Biochemist: A phenylalanine sits among leucines and acidic side chains at this site on a DEK C-terminal domain-containing protein from Trichonephila.

The target sequence, possibly just one domain, is: MYKNALKEDLIRVVEDLDGTVESTDTIAKLKTKIEKSSTFESDPDFVKTLIQNCIDERVSRNEREATLEKQKVELA

The starting minibinder, 87 residues long, is: SDLTKEIIKEIRKLIKKLKILLRMLKRQEQKEKKLKKEKKKAKTKKGKKKLEEALKKLRKIRNAILYRIRKVIIKIIILLFILAHVA

How do they meet?

Structural biologist: Every structure and outcome here is a prediction, with no binding measurements behind it. Two binder helices lie against the target. Binder Leu21, Met24, Ile65 and Arg68 surround the target's Phe46, while binder Arg23, Arg27 and Lys31 pair with target Asp18, Asp16 and Glu57. Each step mutates the template, meaning the best binder so far.

Biochemist: What does R27S do in the first helix?

Structural biologist: Computed binding goes down. Arginine forms a salt bridge with target Asp16, which short, neutral serine cannot replace, and the model no longer places the binder reliably.

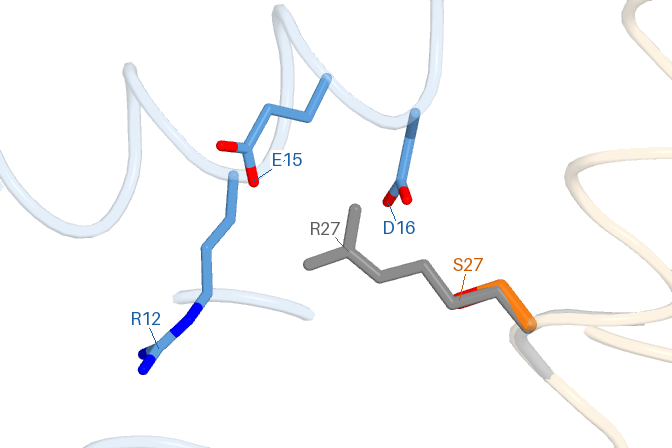
R27S is overlaid on the earlier pose near target Arg12, Glu15 and Asp16, with the old side chain gray, the new orange and target residues blue. Dashes in these pictures mark polar contacts in a single prediction; the text goes by what most predictions agree on, which may be fewer bonds.

Biochemist: And K57I with R68H, in the second helix?

Structural biologist: The pair is predicted to strengthen binding and enters the template. Position 57 trades a salt bridge with target Asp56 for packing against target Ser60. Position 68 leaves target Asp43 and Phe46 for Thr49, and binder Ile61 gains contact with target Asp56 and Glu57. Closer packing may outweigh the lost salt bridges, though neither mutation can be credited alone.

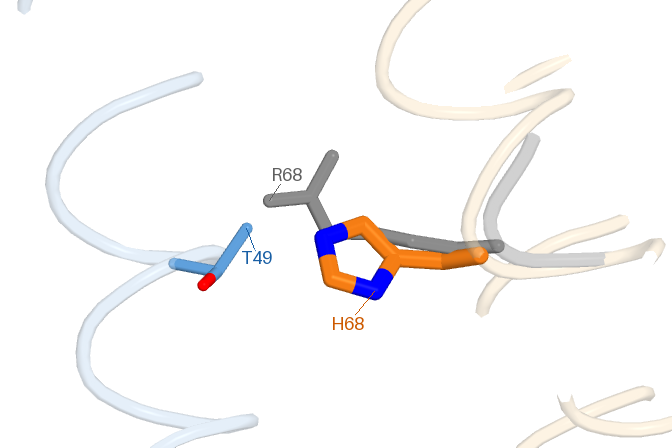
R68H is shown by target Thr49, with the old binder overlaid on the new pose.

Biochemist: What about L58M, in that same helix?

Structural biologist: It is expected to reduce affinity. Methionine rests against target Glu57, which leucine only grazes, but binder Ile61 loses target Asp56 and binder His68 loses target Thr49. The longer side chain may disturb packing farther along.

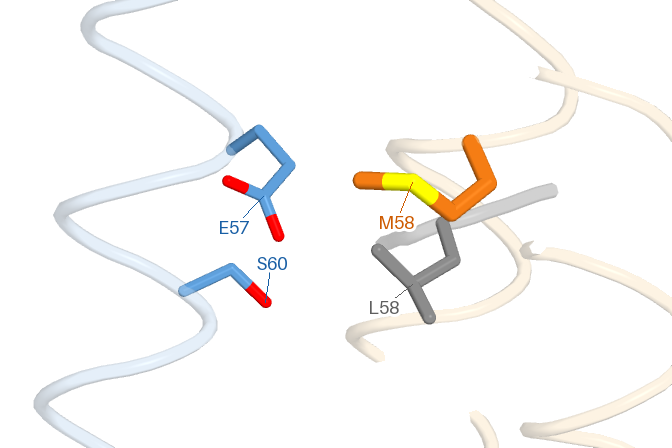
L58M appears beside target Glu57 and Ser60.

Biochemist: How do L21F, M24S and K31E fare together?

Structural biologist: That variant is less likely to bind, by the model. Position 21 loses target Phe46, and position 24 loses target Leu50 and Asn53. Reversing the charge at 31 swaps a bridge to target Glu57 for one to target Arg64. Lost hydrophobic packing by the first helix is a plausible cause.

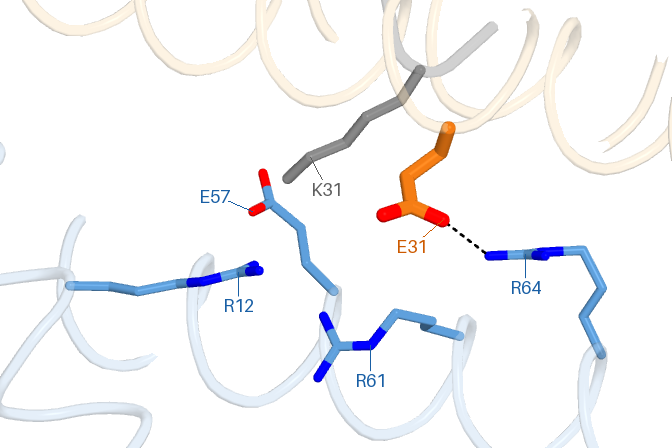
K31E is drawn with target Arg12, Glu57, Arg61 and Arg64.

Biochemist: What follows from K31R, T44R and I61V?

Structural biologist: They are predicted to weaken binding. Binder Arg31 keeps lysine's contacts, and Arg44, in the binder's loop, reaches target Leu75. The smaller Val61, however, loses isoleucine's hold on target Asn53, Asp56 and Glu57, which may be the main cost.

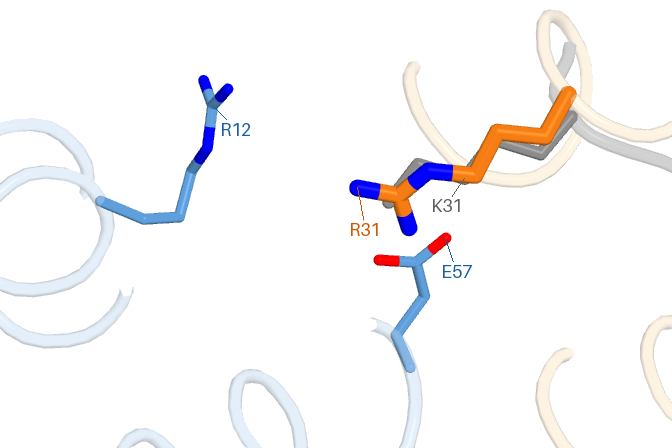
K31R is shown with target Arg12 and Glu57.

Biochemist: What happens with R27K?

Structural biologist: Computed binding drops. Lysine retains the salt bridge to target Asp16 and even avoids arginine's close approach to the positive target Arg12, so the contacts don't explain it. Arginine's broader hydrogen-bonding group may suit this spot better.

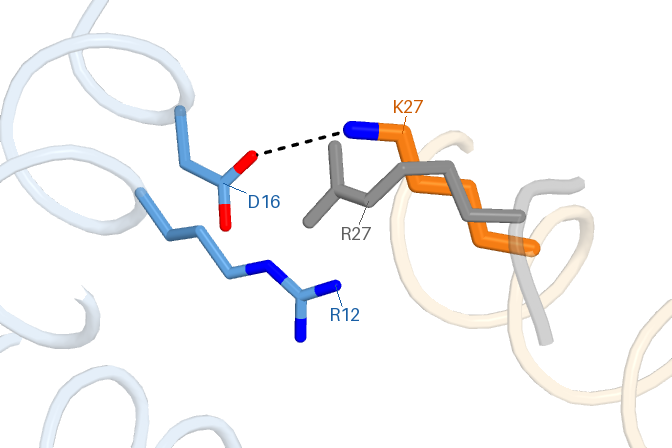
R27K appears near target Arg12 and Asp16.

Biochemist: And L51F, in the second helix?

Structural biologist: Affinity is expected to fall. The ring keeps target Arg64 and adds Leu68, but binder Ile20, Ile57 and Ile61 lose target Phe46, Ser60 and Asp56, respectively. Extra bulk here may loosen the fit elsewhere.

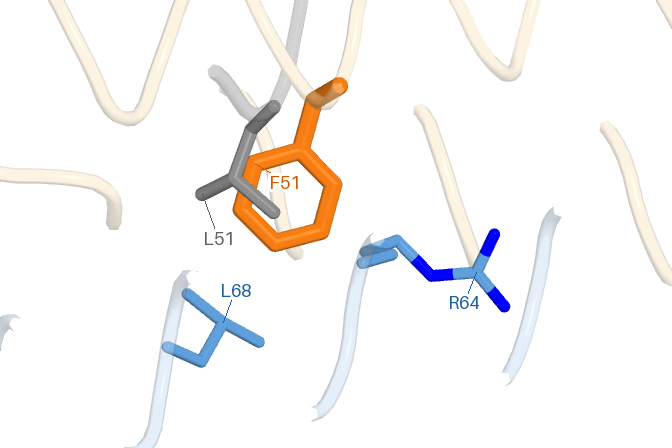
L51F is drawn beside target Arg64 and Leu68.

Biochemist: Where do R27Y, L35Q and K50H lead?

Structural biologist: Computed binding goes down sharply. In the template, binder Arg27 pairs with target Asp16, while binder Leu35 and Lys50 touch target Arg64 and Thr67. The variant has no dependable placement. Losing Arg27 fits the earlier steps, but the other mutations could contribute.

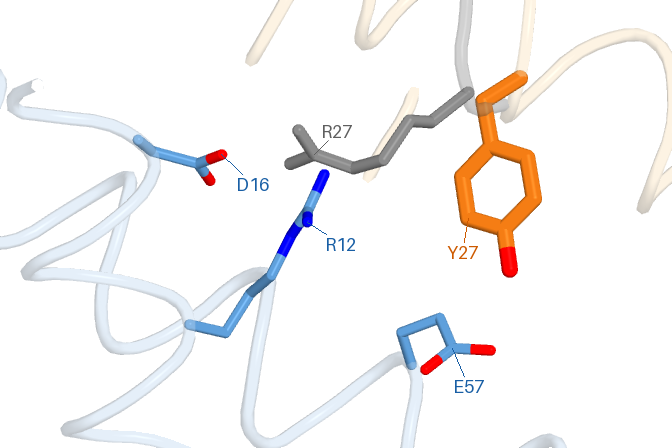
R27Y is shown among target Arg12, Asp16 and Glu57.

Biochemist: How about K16E with T44I?

Structural biologist: The model makes binding less likely. In the first helix, position 16 loses its hydrogen bond to target Ser38; in the loop, isoleucine reaches target Leu75. Glutamate may be unwelcome near this acidic surface, and binder Ile61 also loses target Asp56.

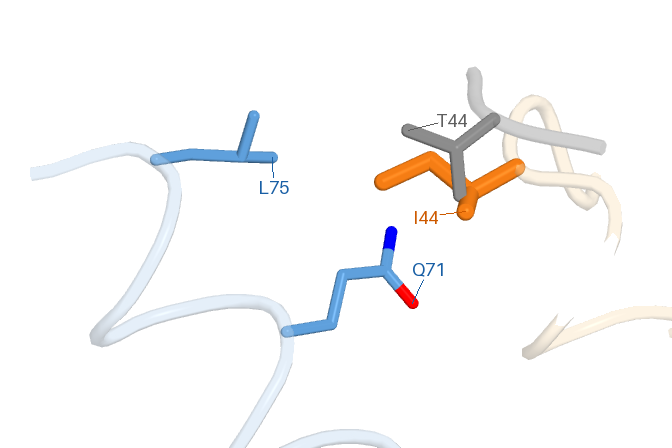
T44I appears with target Gln71 and Leu75.

Biochemist: What do I20R and K46Y do?

Structural biologist: Together they are expected to reduce affinity. Binder Ile20 lies against target Phe46 and Leu50, whereas arginine turns to target Leu17, Asp18 and Thr39. Binder Tyr46 meets target Thr67. The binder shifts, and its Lys17 loses target Asp43 and Phe46. New polar contacts apparently fail to repay the lost packing.

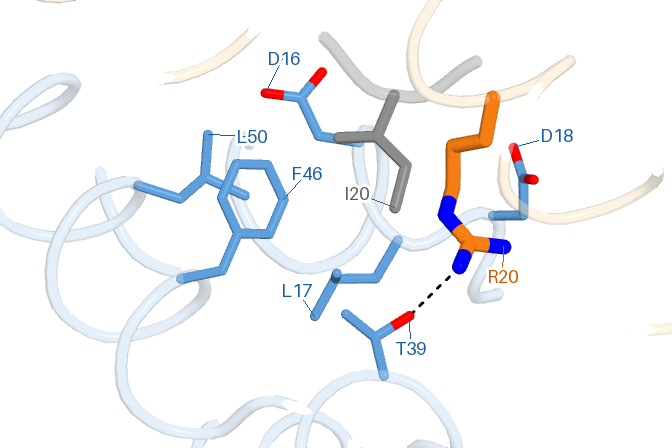
I20R is drawn with target Leu17, Asp18, Thr39, Phe46 and Leu50.

Biochemist: And I20L with K46R, at the same positions?

Structural biologist: Predicted binding weakens, and the pose is too uncertain to assign new contacts. Binder Lys46 only brushes target Gln71, so I suspect the changed shape at 20, against target Phe46 and Leu50, but this step doesn't isolate it.

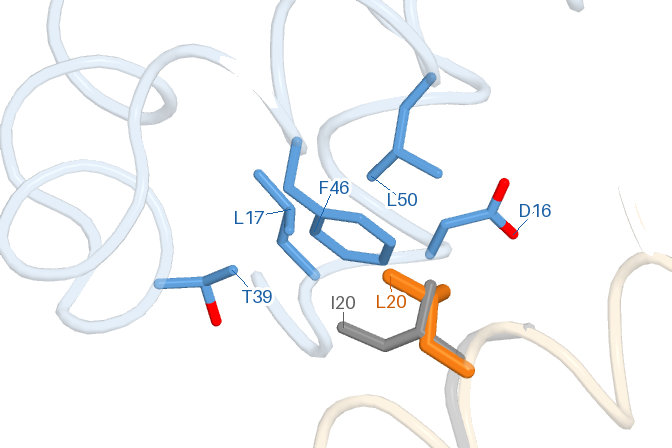
I20L is overlaid on the earlier pose near target Leu17, Phe46 and Leu50.

Biochemist: What does E53K do in the second helix?

Structural biologist: Computed binding goes up greatly, and Lys53 joins the template. Neither side chain touches the target steadily, so direct contacts don't explain the gain. Elsewhere, binder Glu38 and Leu51 gain packing against target Arg64 and Thr67. Replacing a negative charge with a positive one may improve longer-range attraction to the acidic target.

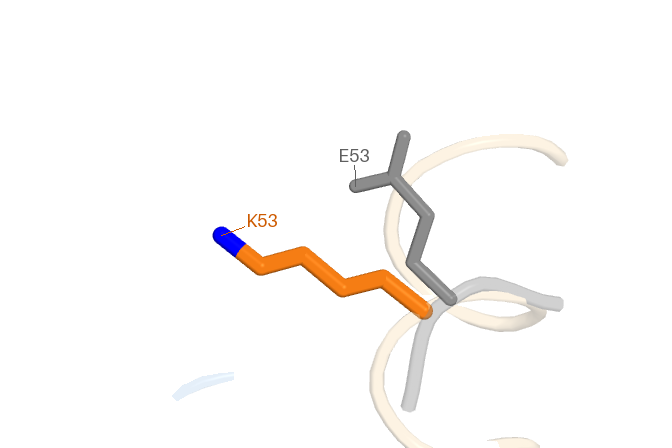
E53K is shown with the old binder overlaid on the new pose and no target residue close enough to draw.

Biochemist: What about I20S plus K75M?

Structural biologist: That binder is far less likely to bind, by the model, which finds no trustworthy placement for it. Binder Ile20 now sits against target Leu17 and Phe46, while binder Lys75 has no stable partner. Small, polar serine probably leaves that hydrophobic patch poorly covered.

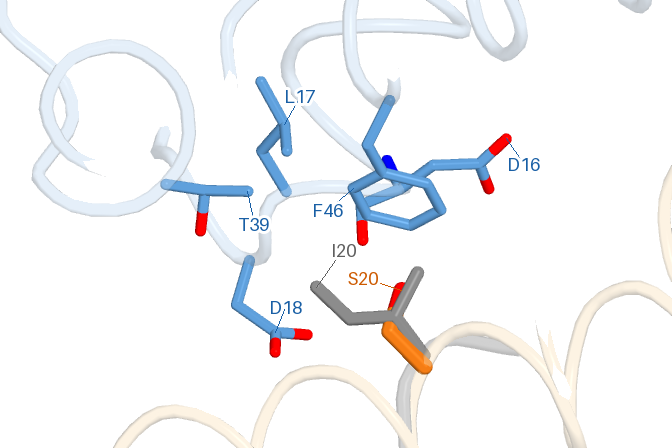
I20S is overlaid on the earlier pose by target Leu17, Asp18 and Phe46.

Biochemist: How do K17N, R23K and K71F fare?

Structural biologist: They are predicted to weaken binding. Position 17 exchanges target Asp43 and Phe46 for hydrogen bonds to target Thr39 and Ser42. Binder Lys23 keeps the bridge to target Asp18 but lacks arginine's hydrogen bond to the backbone of target Asp16, and binder Phe71 finds no steady contact. The pose shifts, taking binder Ile20 off Phe46 too, which may leave that target ring underpacked.

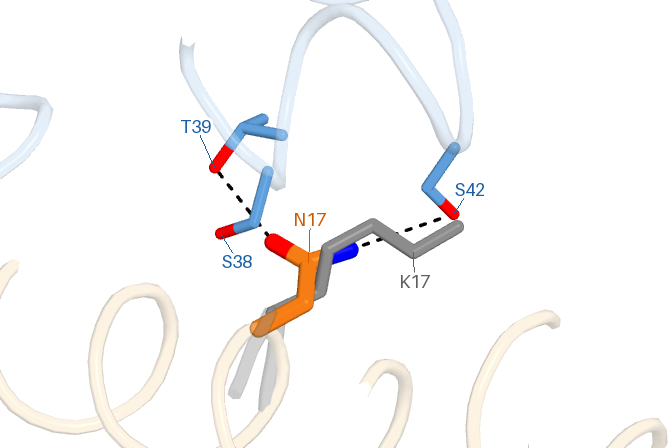
K17N appears near target Ser38, Thr39 and Ser42, with the old binder overlaid on the new pose.

Biochemist: And I20S with T44N and K71F?

Structural biologist: A large loss of affinity is expected, with no convincing pose. Of the residues replaced, only Ile20 consistently touches the target, at Leu17 and Phe46. Both steps containing I20S fall steeply, which implicates serine without isolating it.

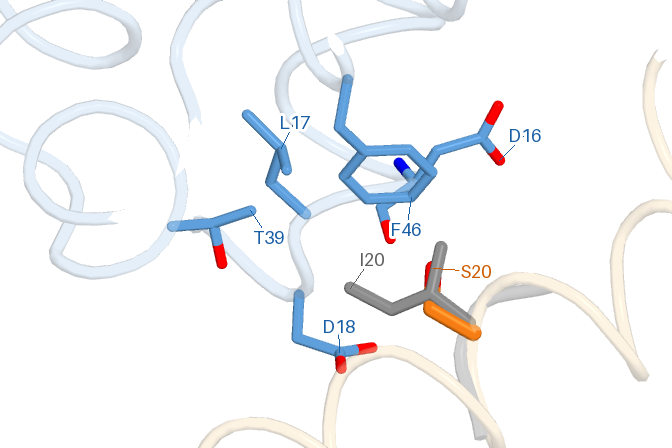
I20S is overlaid on the earlier pose beside target Leu17, Thr39 and Phe46.

Biochemist: What comes of K17N, K50L and I61F?

Structural biologist: The combination is expected to enhance affinity and becomes the template. Binder Asn17 again bonds to target Thr39 and Ser42. Binder Leu50 adds target Glu63 and Arg64 to lysine's contact with Thr67. Position 61 keeps target Asn53 but leaves Asp56 and Glu57 for target Phe46, Thr49 and Leu50, better company for an aromatic ring. As the pose shifts, binder Ile20 leaves target Phe46 and binder Met24 reaches it. The added packing may explain why K17N fares differently here, though the mutations share the credit.

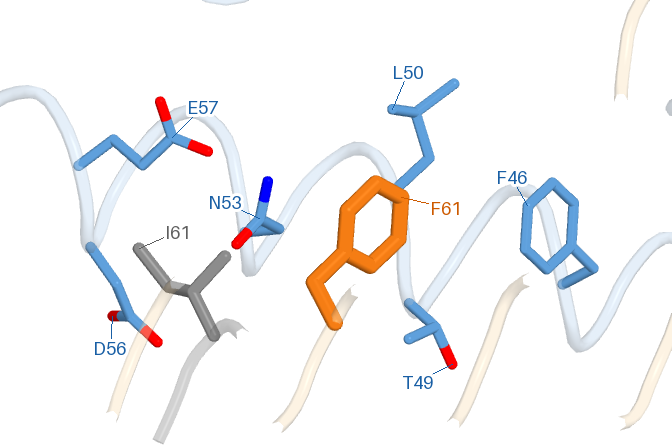
I61F is drawn with target Phe46, Thr49, Leu50, Asn53, Asp56 and Glu57.

Biochemist: What about L14Y and L58Q, one in each helix?

Structural biologist: Computed binding is about level, so the template stays. Tyrosine presses against target Ser42, which leucine only skims, and glutamine adds a hydrogen bond while still packing against target Glu57. Binder Ile20 loses target Asp18, so gains and losses may cancel.

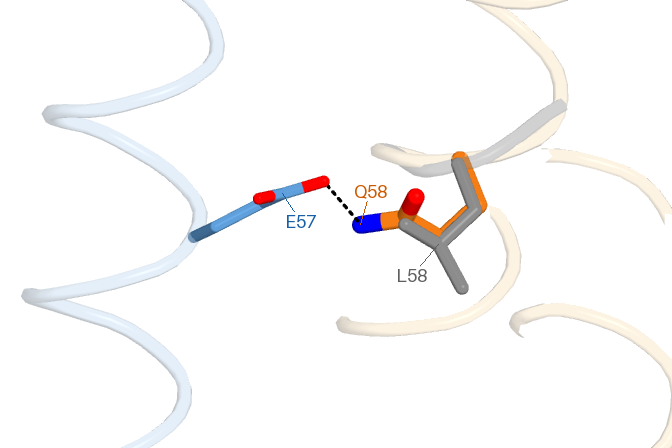
L58Q appears beside target Glu57.

Biochemist: And A54R, in the second helix?

Structural biologist: It is predicted to weaken binding. Alanine sits lightly by target Ser60 and Arg64. Arginine packs against target Ser60 and Arg61 but brings its charge close to Arg64, suggesting local repulsion.

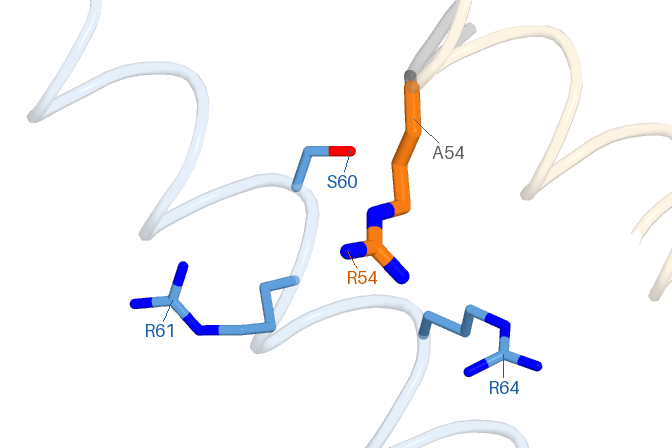
A54R is shown with target Ser60, Arg61 and Arg64.

Biochemist: Which design comes out best overall?

Structural biologist: The template carrying K17N, K50L, E53K, I61F, K57I and R68H, whose computed binding is far above the starting design's.

Its sequence is: SDLTKEIIKEIRKLIKNLKILLRMLKRQEQKEKKLKKEKKKAKTKKGKKLLEKALKILRKFRNAILYHIRKVIIKIIILLFILAHVA

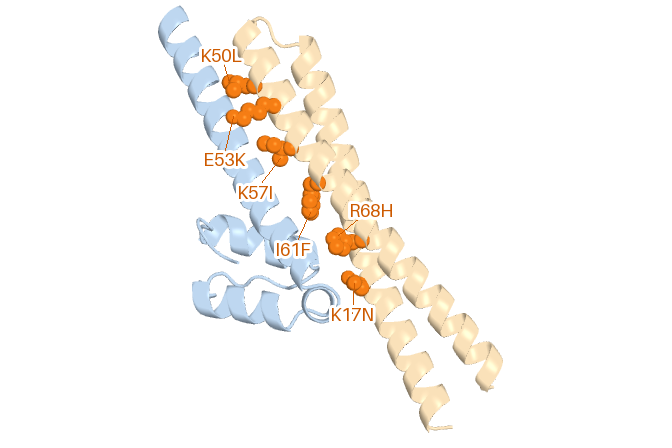
The whole final complex shows the target in pale blue, the binder in pale orange and side chains that differ from the start as orange spheres.

Biochemist: So what does this target want from a binder?

Structural biologist: The predictions favor hydrophobic cover over target Leu17, Phe46 and Leu50, supplied by binder Ile20, Leu21, Met24, Phe61 and Ile65. Around that patch, they favor positive side chains facing acids: binder Arg27 at target Asp16, where even lysine falls short, Arg23 at target Asp18, and Lys31 at target Glu57. Binder Lys53 gives the clearest predicted gain and pairs with target Glu63 in the final model.

Binder Leu50, Leu51, Ile57 and Leu58 extend the packing along the target helix from Asp56 to Thr67. Binder Asn17 hydrogen-bonds to target Thr39 and Ser42, and binder His68 to target Asp43. Apart from E53K, the retained mutations are supported only in combination.

The predictions argue against replacing binder Arg27, enlarging Leu51, or putting methionine at 58 or arginine at 54, beside the target's own arginines. Combined mutations also caution against replacing binder Ile20 or shrinking positions 24 and 61. Extra contacts at the edge tend not to raise computed binding when they come at the cost of central packing.